Side-chain swaps in a minibinder against ribosomal protein bS6

The target was the bacterial small ribosomal subunit protein bS6: MALRPYETMIVFDTTVDAQSIQQALDRALETIRNHGGSPGALDRWGKRPLAYEIKKRKEGYYVVVEFAGESSTVDELDRILTLSDEVLRFKILRRHDRAPARVAAEA

The starting design was a 74-residue minibinder: GGEEGLEDYSEEEVREQAQFVAFRVAKNKDLSFDEMLEFLRSNYDEYSKMSKKSLSRVIRLAREEVARQEAAAQ

All structures here are models of the target with the binder, and all binding outcomes are predictions made from them, not measurements.

The first variant, R24→Y in helix 1 of the binder, was predicted to improve binding. The arginine had formed a salt bridge with target E7. Tyrosine kept hold of E7 through a hydrogen bond and also packed against target L93, while binder A26 gained contact with target W45. A ring with a polar tip probably suits this spot because an acidic and a hydrophobic side chain lie close together on the target's strands. This became the working design.

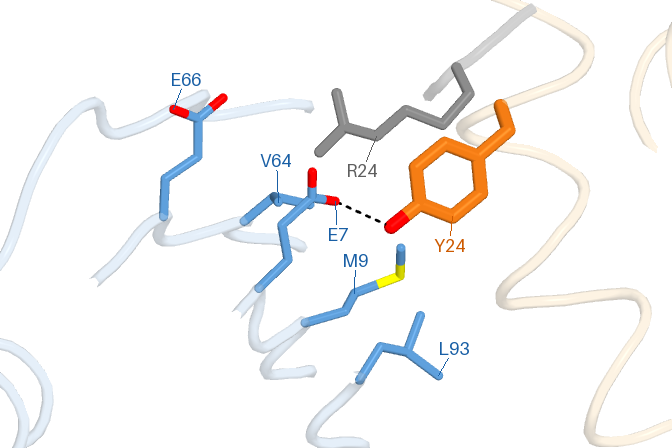
R24→Y near target E7, M9 and L93, with the old side chain in gray, the new one in orange and target residues in blue. Each close-up shows one of several predicted models, with close polar atoms joined by dashes; a bond that most other predictions lack is treated as absent in the text.

D45→E, in binder helix 3, scored level with the working design and was not kept. Both acids made a salt bridge and a backbone-to-backbone hydrogen bond with target R94, and both lay against R94 and H96. The extra methylene apparently had nothing to add.

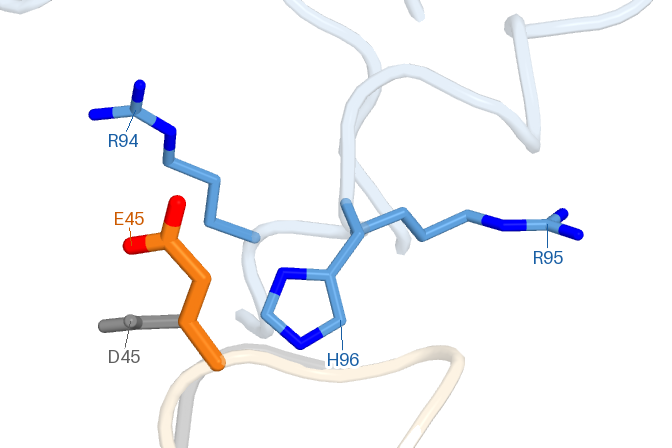
D45→E beside target R94, R95 and H96.

Y47→M, in the same helix, was predicted to diminish binding. The tyrosine had rested on target L93, but methionine found no lasting contact, and binder D45 lost its packing on target H96. A flexible hydrophobic chain seems a poor substitute for a rigid ring here, so Y47 stayed.

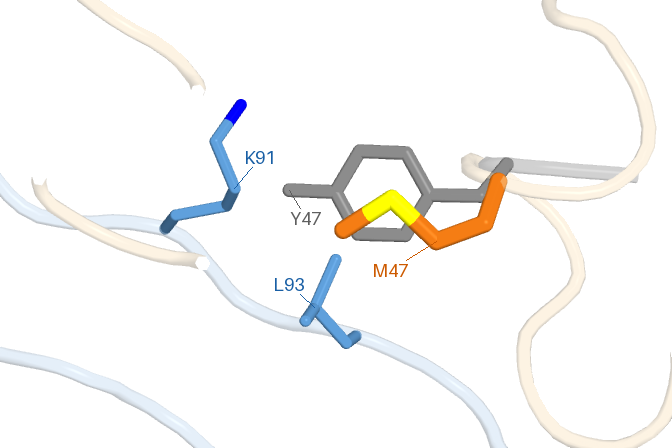
Y47→M with target K91 and L93.

Swapping S42→E in binder helix 2 left predicted binding essentially unchanged. Serine and glutamate both only grazed target H96, so the new charge probably had no useful partner. The serine was retained.

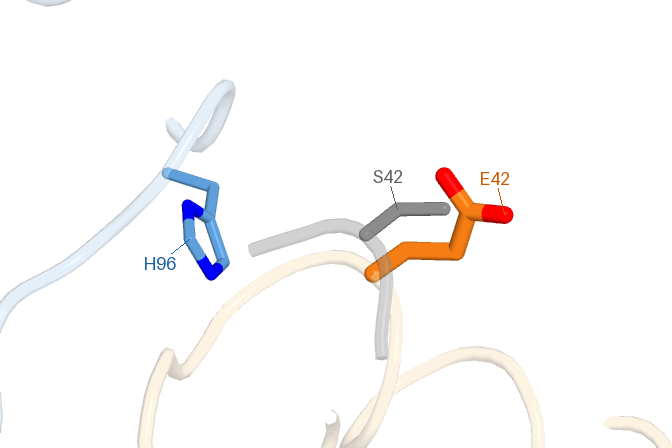
S42→E next to target H96.

The pair E16→Y and Y44→I was inferior by the score and was dropped. In helix 1, binder E16 had packed against target R89, whereas tyrosine only brushed R89 and K91. In a binder loop, Y44 had hydrogen-bonded to target E7 and packed against E7, L93 and R95; isoleucine, with no hydroxyl and less reach, kept only L93. Binder Q19 also lost contact with target A51. Both swapped positions gave up contacts, so the blame cannot be assigned to either alone.

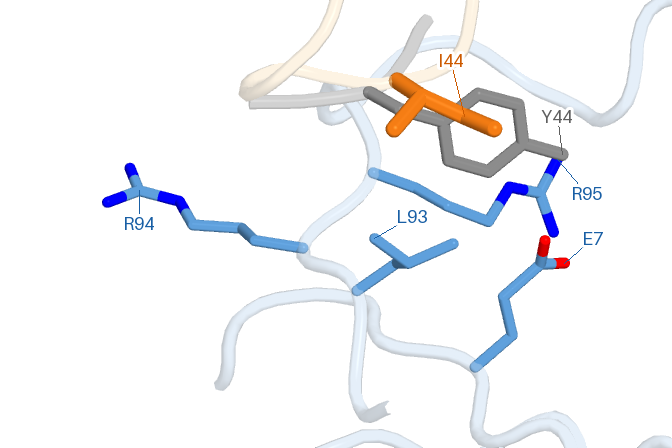
Y44→I among target E7, L93, R94 and R95.

N43→S together with E65→R scored about the same as the working design. At the end of binder helix 2, serine preserved the backbone hydrogen bond with target H96 but lacked the asparagine's bond to R95. In helix 4, arginine stayed against target A51 and added a hydrogen bond to the backbone of P49, while binder D45 slipped off target H96. Gains and losses may have cancelled, or none may have mattered much. Neither swap was kept.

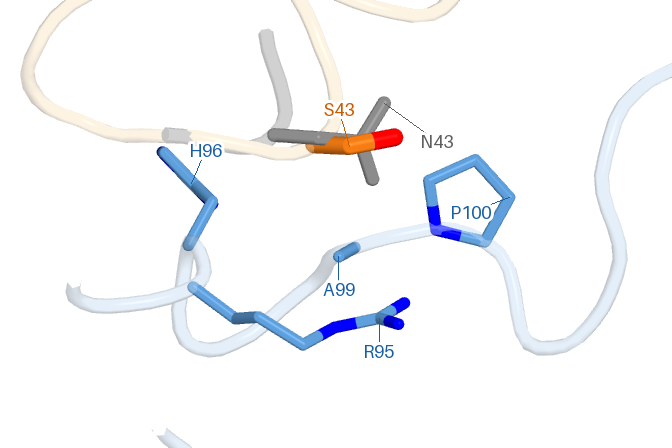
N43→S near target R95, H96, A99 and P100.

D45→T made no real difference to predicted binding, and the aspartate stayed. Threonine gave up the salt bridge with target R94, but kept the backbone pairing and the packing on R94 and H96, and added a hydrogen bond to the R94 backbone. With aspartate, glutamate and threonine all comparable, the shared main-chain contact probably mattered more than the charge.

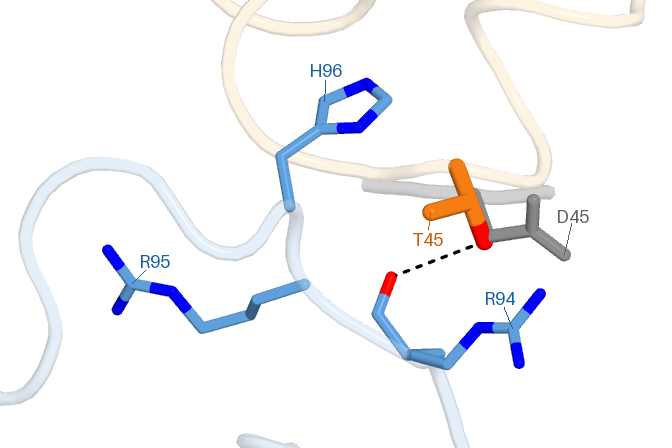
D45→T alongside target R94, R95 and H96.

Combining Q19→I with E65→D was predicted to boost binding, and both swaps entered the working design. In helix 1, binder Q19 had touched target L50 and A51 and hydrogen-bonded to R89. Isoleucine instead packed against I54 and Y62, with a backbone hydrogen bond to Y62. At binder position 65 the shorter acid still sat on target A51, and binder K27 gained packing on target W45. Matching a branched hydrophobic side chain to a hydrophobic patch is a plausible explanation, although neither swap was tested alone.

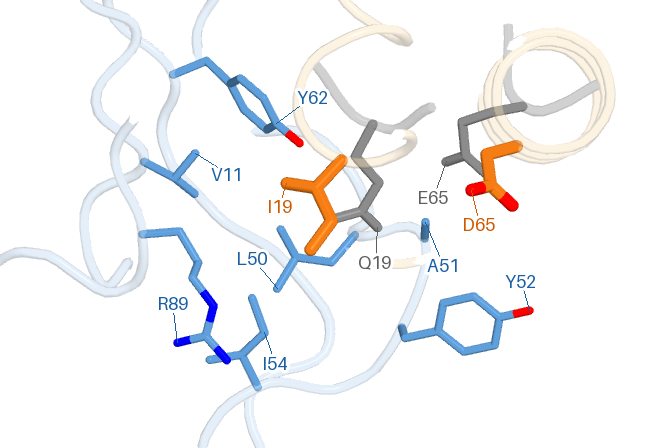
Q19→I and E65→D with target L50, A51, Y52, I54, Y62 and R89.

A variant carrying Y24→S and N28→Y scored below the working design and was set aside. Binder Y24 had been bonding to target E7 and covering M9 and L93, while the small serine held no stable contact. In the loop after helix 1, N28 had scarcely reached target A104, and its tyrosine replacement packed on P100. The binder shifted, gaining contacts with target R98 and P100, but binder K27 lost its hold on target D43 and W45, and binder I19 lost its bond to target Y62. The new loop contacts apparently did not make up for those lost on the strands, though either swap could have driven the shift.

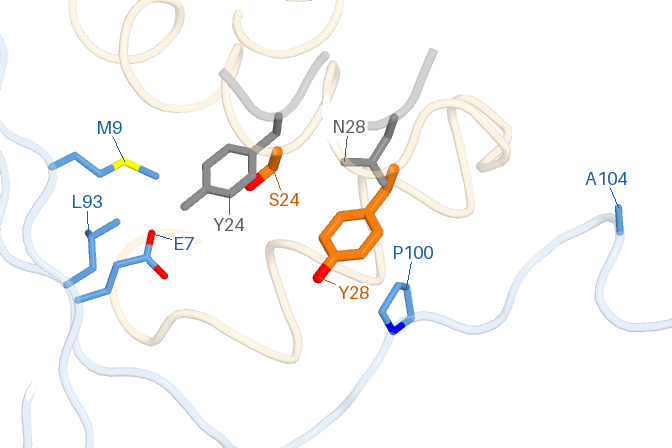
Y24→S and N28→Y with target E7, M9, L93, P100 and A104.

D65→N plus Q69→M, both in binder helix 4, proved superior by the score and were carried forward. Asparagine remained on target A51 and hydrogen-bonded to the P49 backbone, which it can do because its amide is a donor and a carboxylate is not. Methionine kept the glutamine's contacts with target R48 and P49 and extended to W45, whose indole is a natural partner for a sulfur-containing chain. Either could have helped, though R65 had earlier made a similar bond in a variant with no net gain.

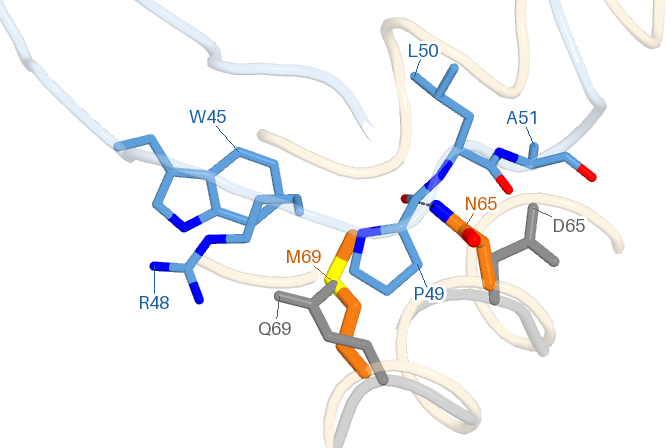
Q69→M and D65→N against target W45, R48, P49 and A51.

Together, Y24→G and Y44→R were predicted to impair binding severely, and both were discarded. The two binder tyrosines had each hydrogen-bonded to target E7 and packed on L93. Without them the model could not place the binder reliably, so no new contacts can be described. Glycine removes a side chain and tends to destabilize a helix, and arginine brings positive charge near target R95. Any of these effects could have contributed.

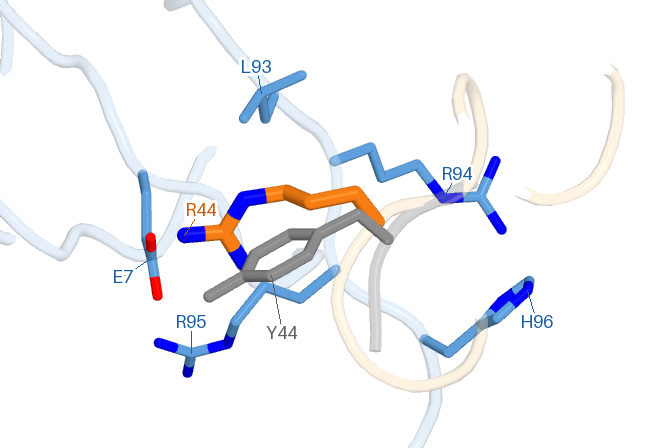
Y44→R near target E7, L93 and R95, with the variant laid onto the earlier design's pose.

F23→V, in binder helix 1, scored below the working design. Phenylalanine had spanned target M9, D43, W45 and V64. Valine kept M9 and W45 and touched Y62, but lost D43 and V64. Binder R41 gained a backbone bond to target H96, while binder N65 lost its bond to target P49. The broad ring probably covered this part of the sheet better, and it was retained.

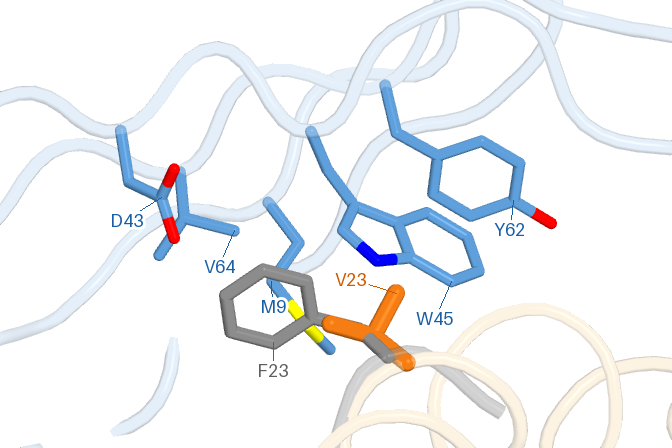
F23→V facing target M9, D43, W45, Y62 and V64.

One residue earlier, A22→T was predicted to improve binding and joined the working design. Alanine had hardly reached target W45, whereas threonine packed against it. No new hydrogen bond appeared, so the benefit likely came from a little extra bulk filling space beside the indole.

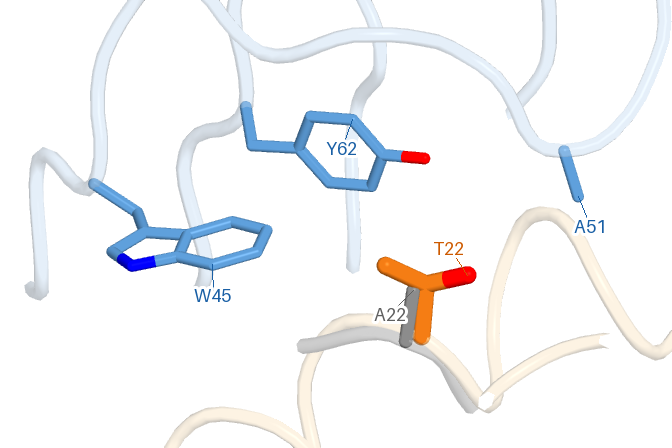
A22→T beside target W45, A51 and Y62.

Tried again in this newer background, S42→E neither raised nor lowered the score appreciably, and it was not adopted. Serine had skimmed target H96 and A99, and the glutamate variant made a backbone hydrogen bond to H96. That bond needs no particular side chain and brought no evident advantage.

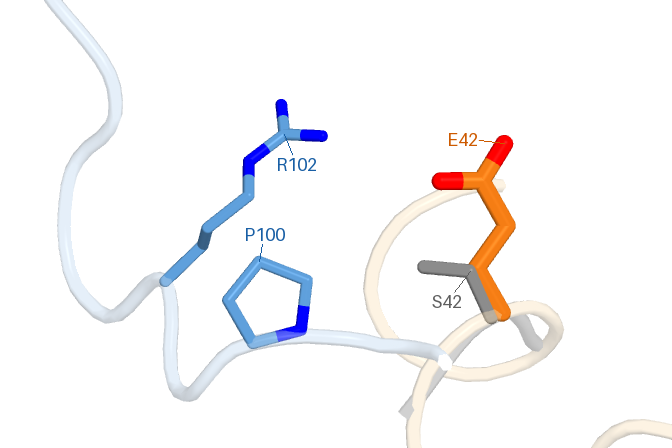
S42→E with target P100 and R102.

The charge reversal E46→K, in binder helix 3, was predicted to diminish binding. Glutamate had packed on target K91 and L93 and formed a salt bridge with K91. Lysine kept only L93, and a new backbone bond from binder S42 to target H96 did not compensate. Replacing an attractive pair with two nearby positive charges is the likely cause, so E46 stayed.

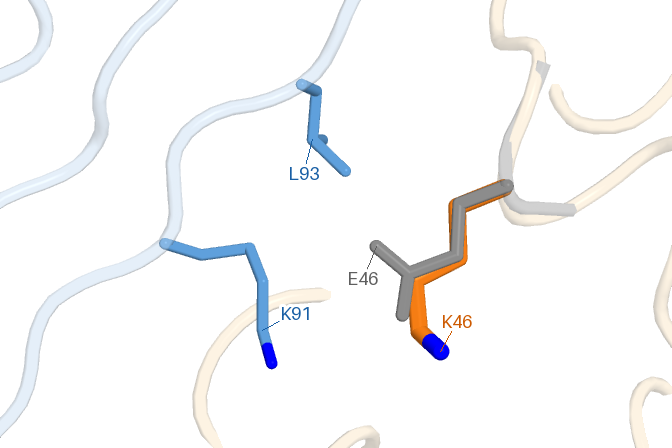
E46→K next to target K91 and L93.

F23→L was far inferior by the score and was rejected. Like valine, leucine touched target M9, W45 and Y62 but missed D43 and V64. Binder Y24 gained packing on target E7, but binder I19, T22 and N65 lost contacts with target I54, W45 and P49, respectively. Hydrophobicity alone was evidently not enough. The wider disruption may explain why leucine fared worse than valine, which side-chain size would not predict.

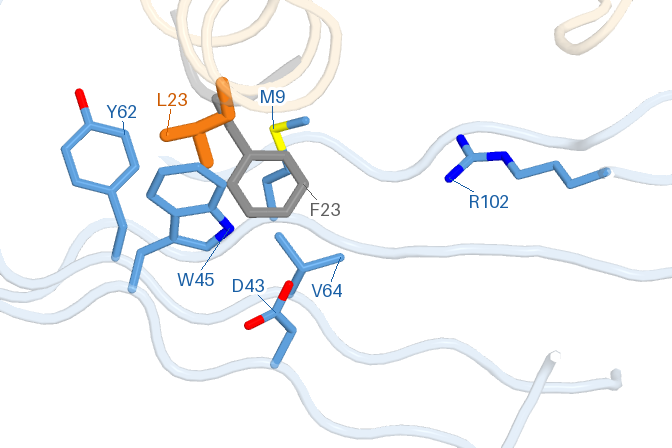
F23→L among target M9, D43, W45, Y62 and V64.

F23→Y scored on a par with the working design. Tyrosine preserved the packing on target M9, D43, W45 and V64 and added a hydrogen bond to D43, perhaps offset by the cost of taking those polar groups out of water. The result supported a need for an aromatic ring here, and phenylalanine remained.

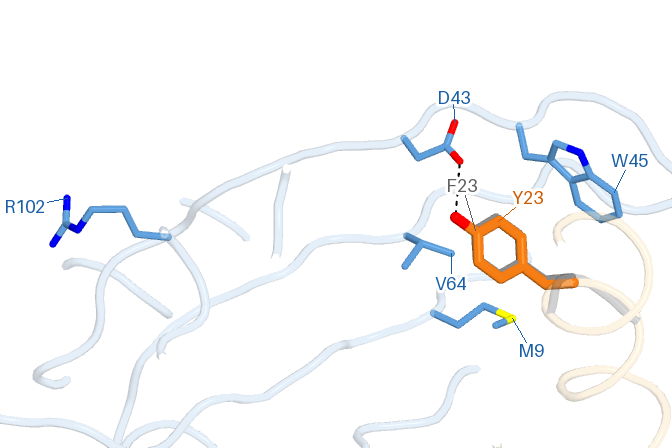
F23→Y facing target M9, D43, W45 and V64.

The best design overall carried Q19→I, A22→T, R24→Y, E65→N (by way of aspartate) and Q69→M. It scored far above the starting design, with a confidently modeled interface.

Its sequence was: GGEEGLEDYSEEEVREQAIFVTFYVAKNKDLSFDEMLEFLRSNYDEYSKMSKKSLSRVIRLARENVARMEAAAQ

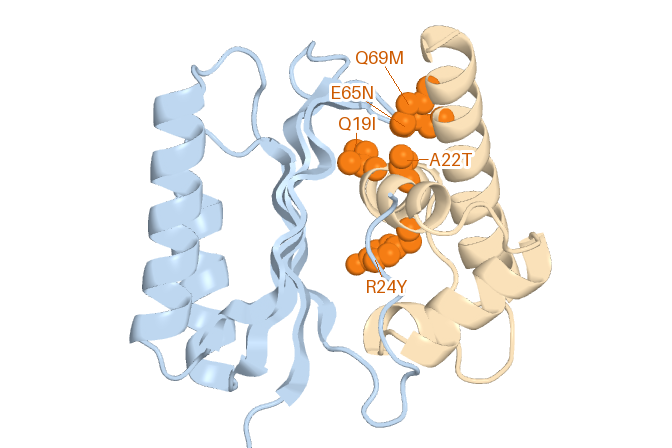
The final complex, with the target in pale blue, the binder in pale orange and side chains that differ from the start as orange spheres.

For this target, the predictions favor aromatic coverage of the strands: phenylalanine or tyrosine at binder position 23 over target M9, W45 and V64, and tyrosines at binder positions 24 and 47 against target L93, with the one at 24 also bonding to E7. Binder Y44 looks worth keeping too, though it was only changed in pairs. Binder position 22 benefits from threonine against target W45, and position 46 suits an acid facing target K91. Paired swaps support isoleucine at binder position 19 by target I54 and Y62, and asparagine at 65 with methionine at 69 along target W45 to A51. Binder positions 42 and 45 appear tolerant. The predictions argue against aliphatic side chains at 23, methionine at 47, a positive charge at 46, and stripping away the tyrosines around target E7 and L93.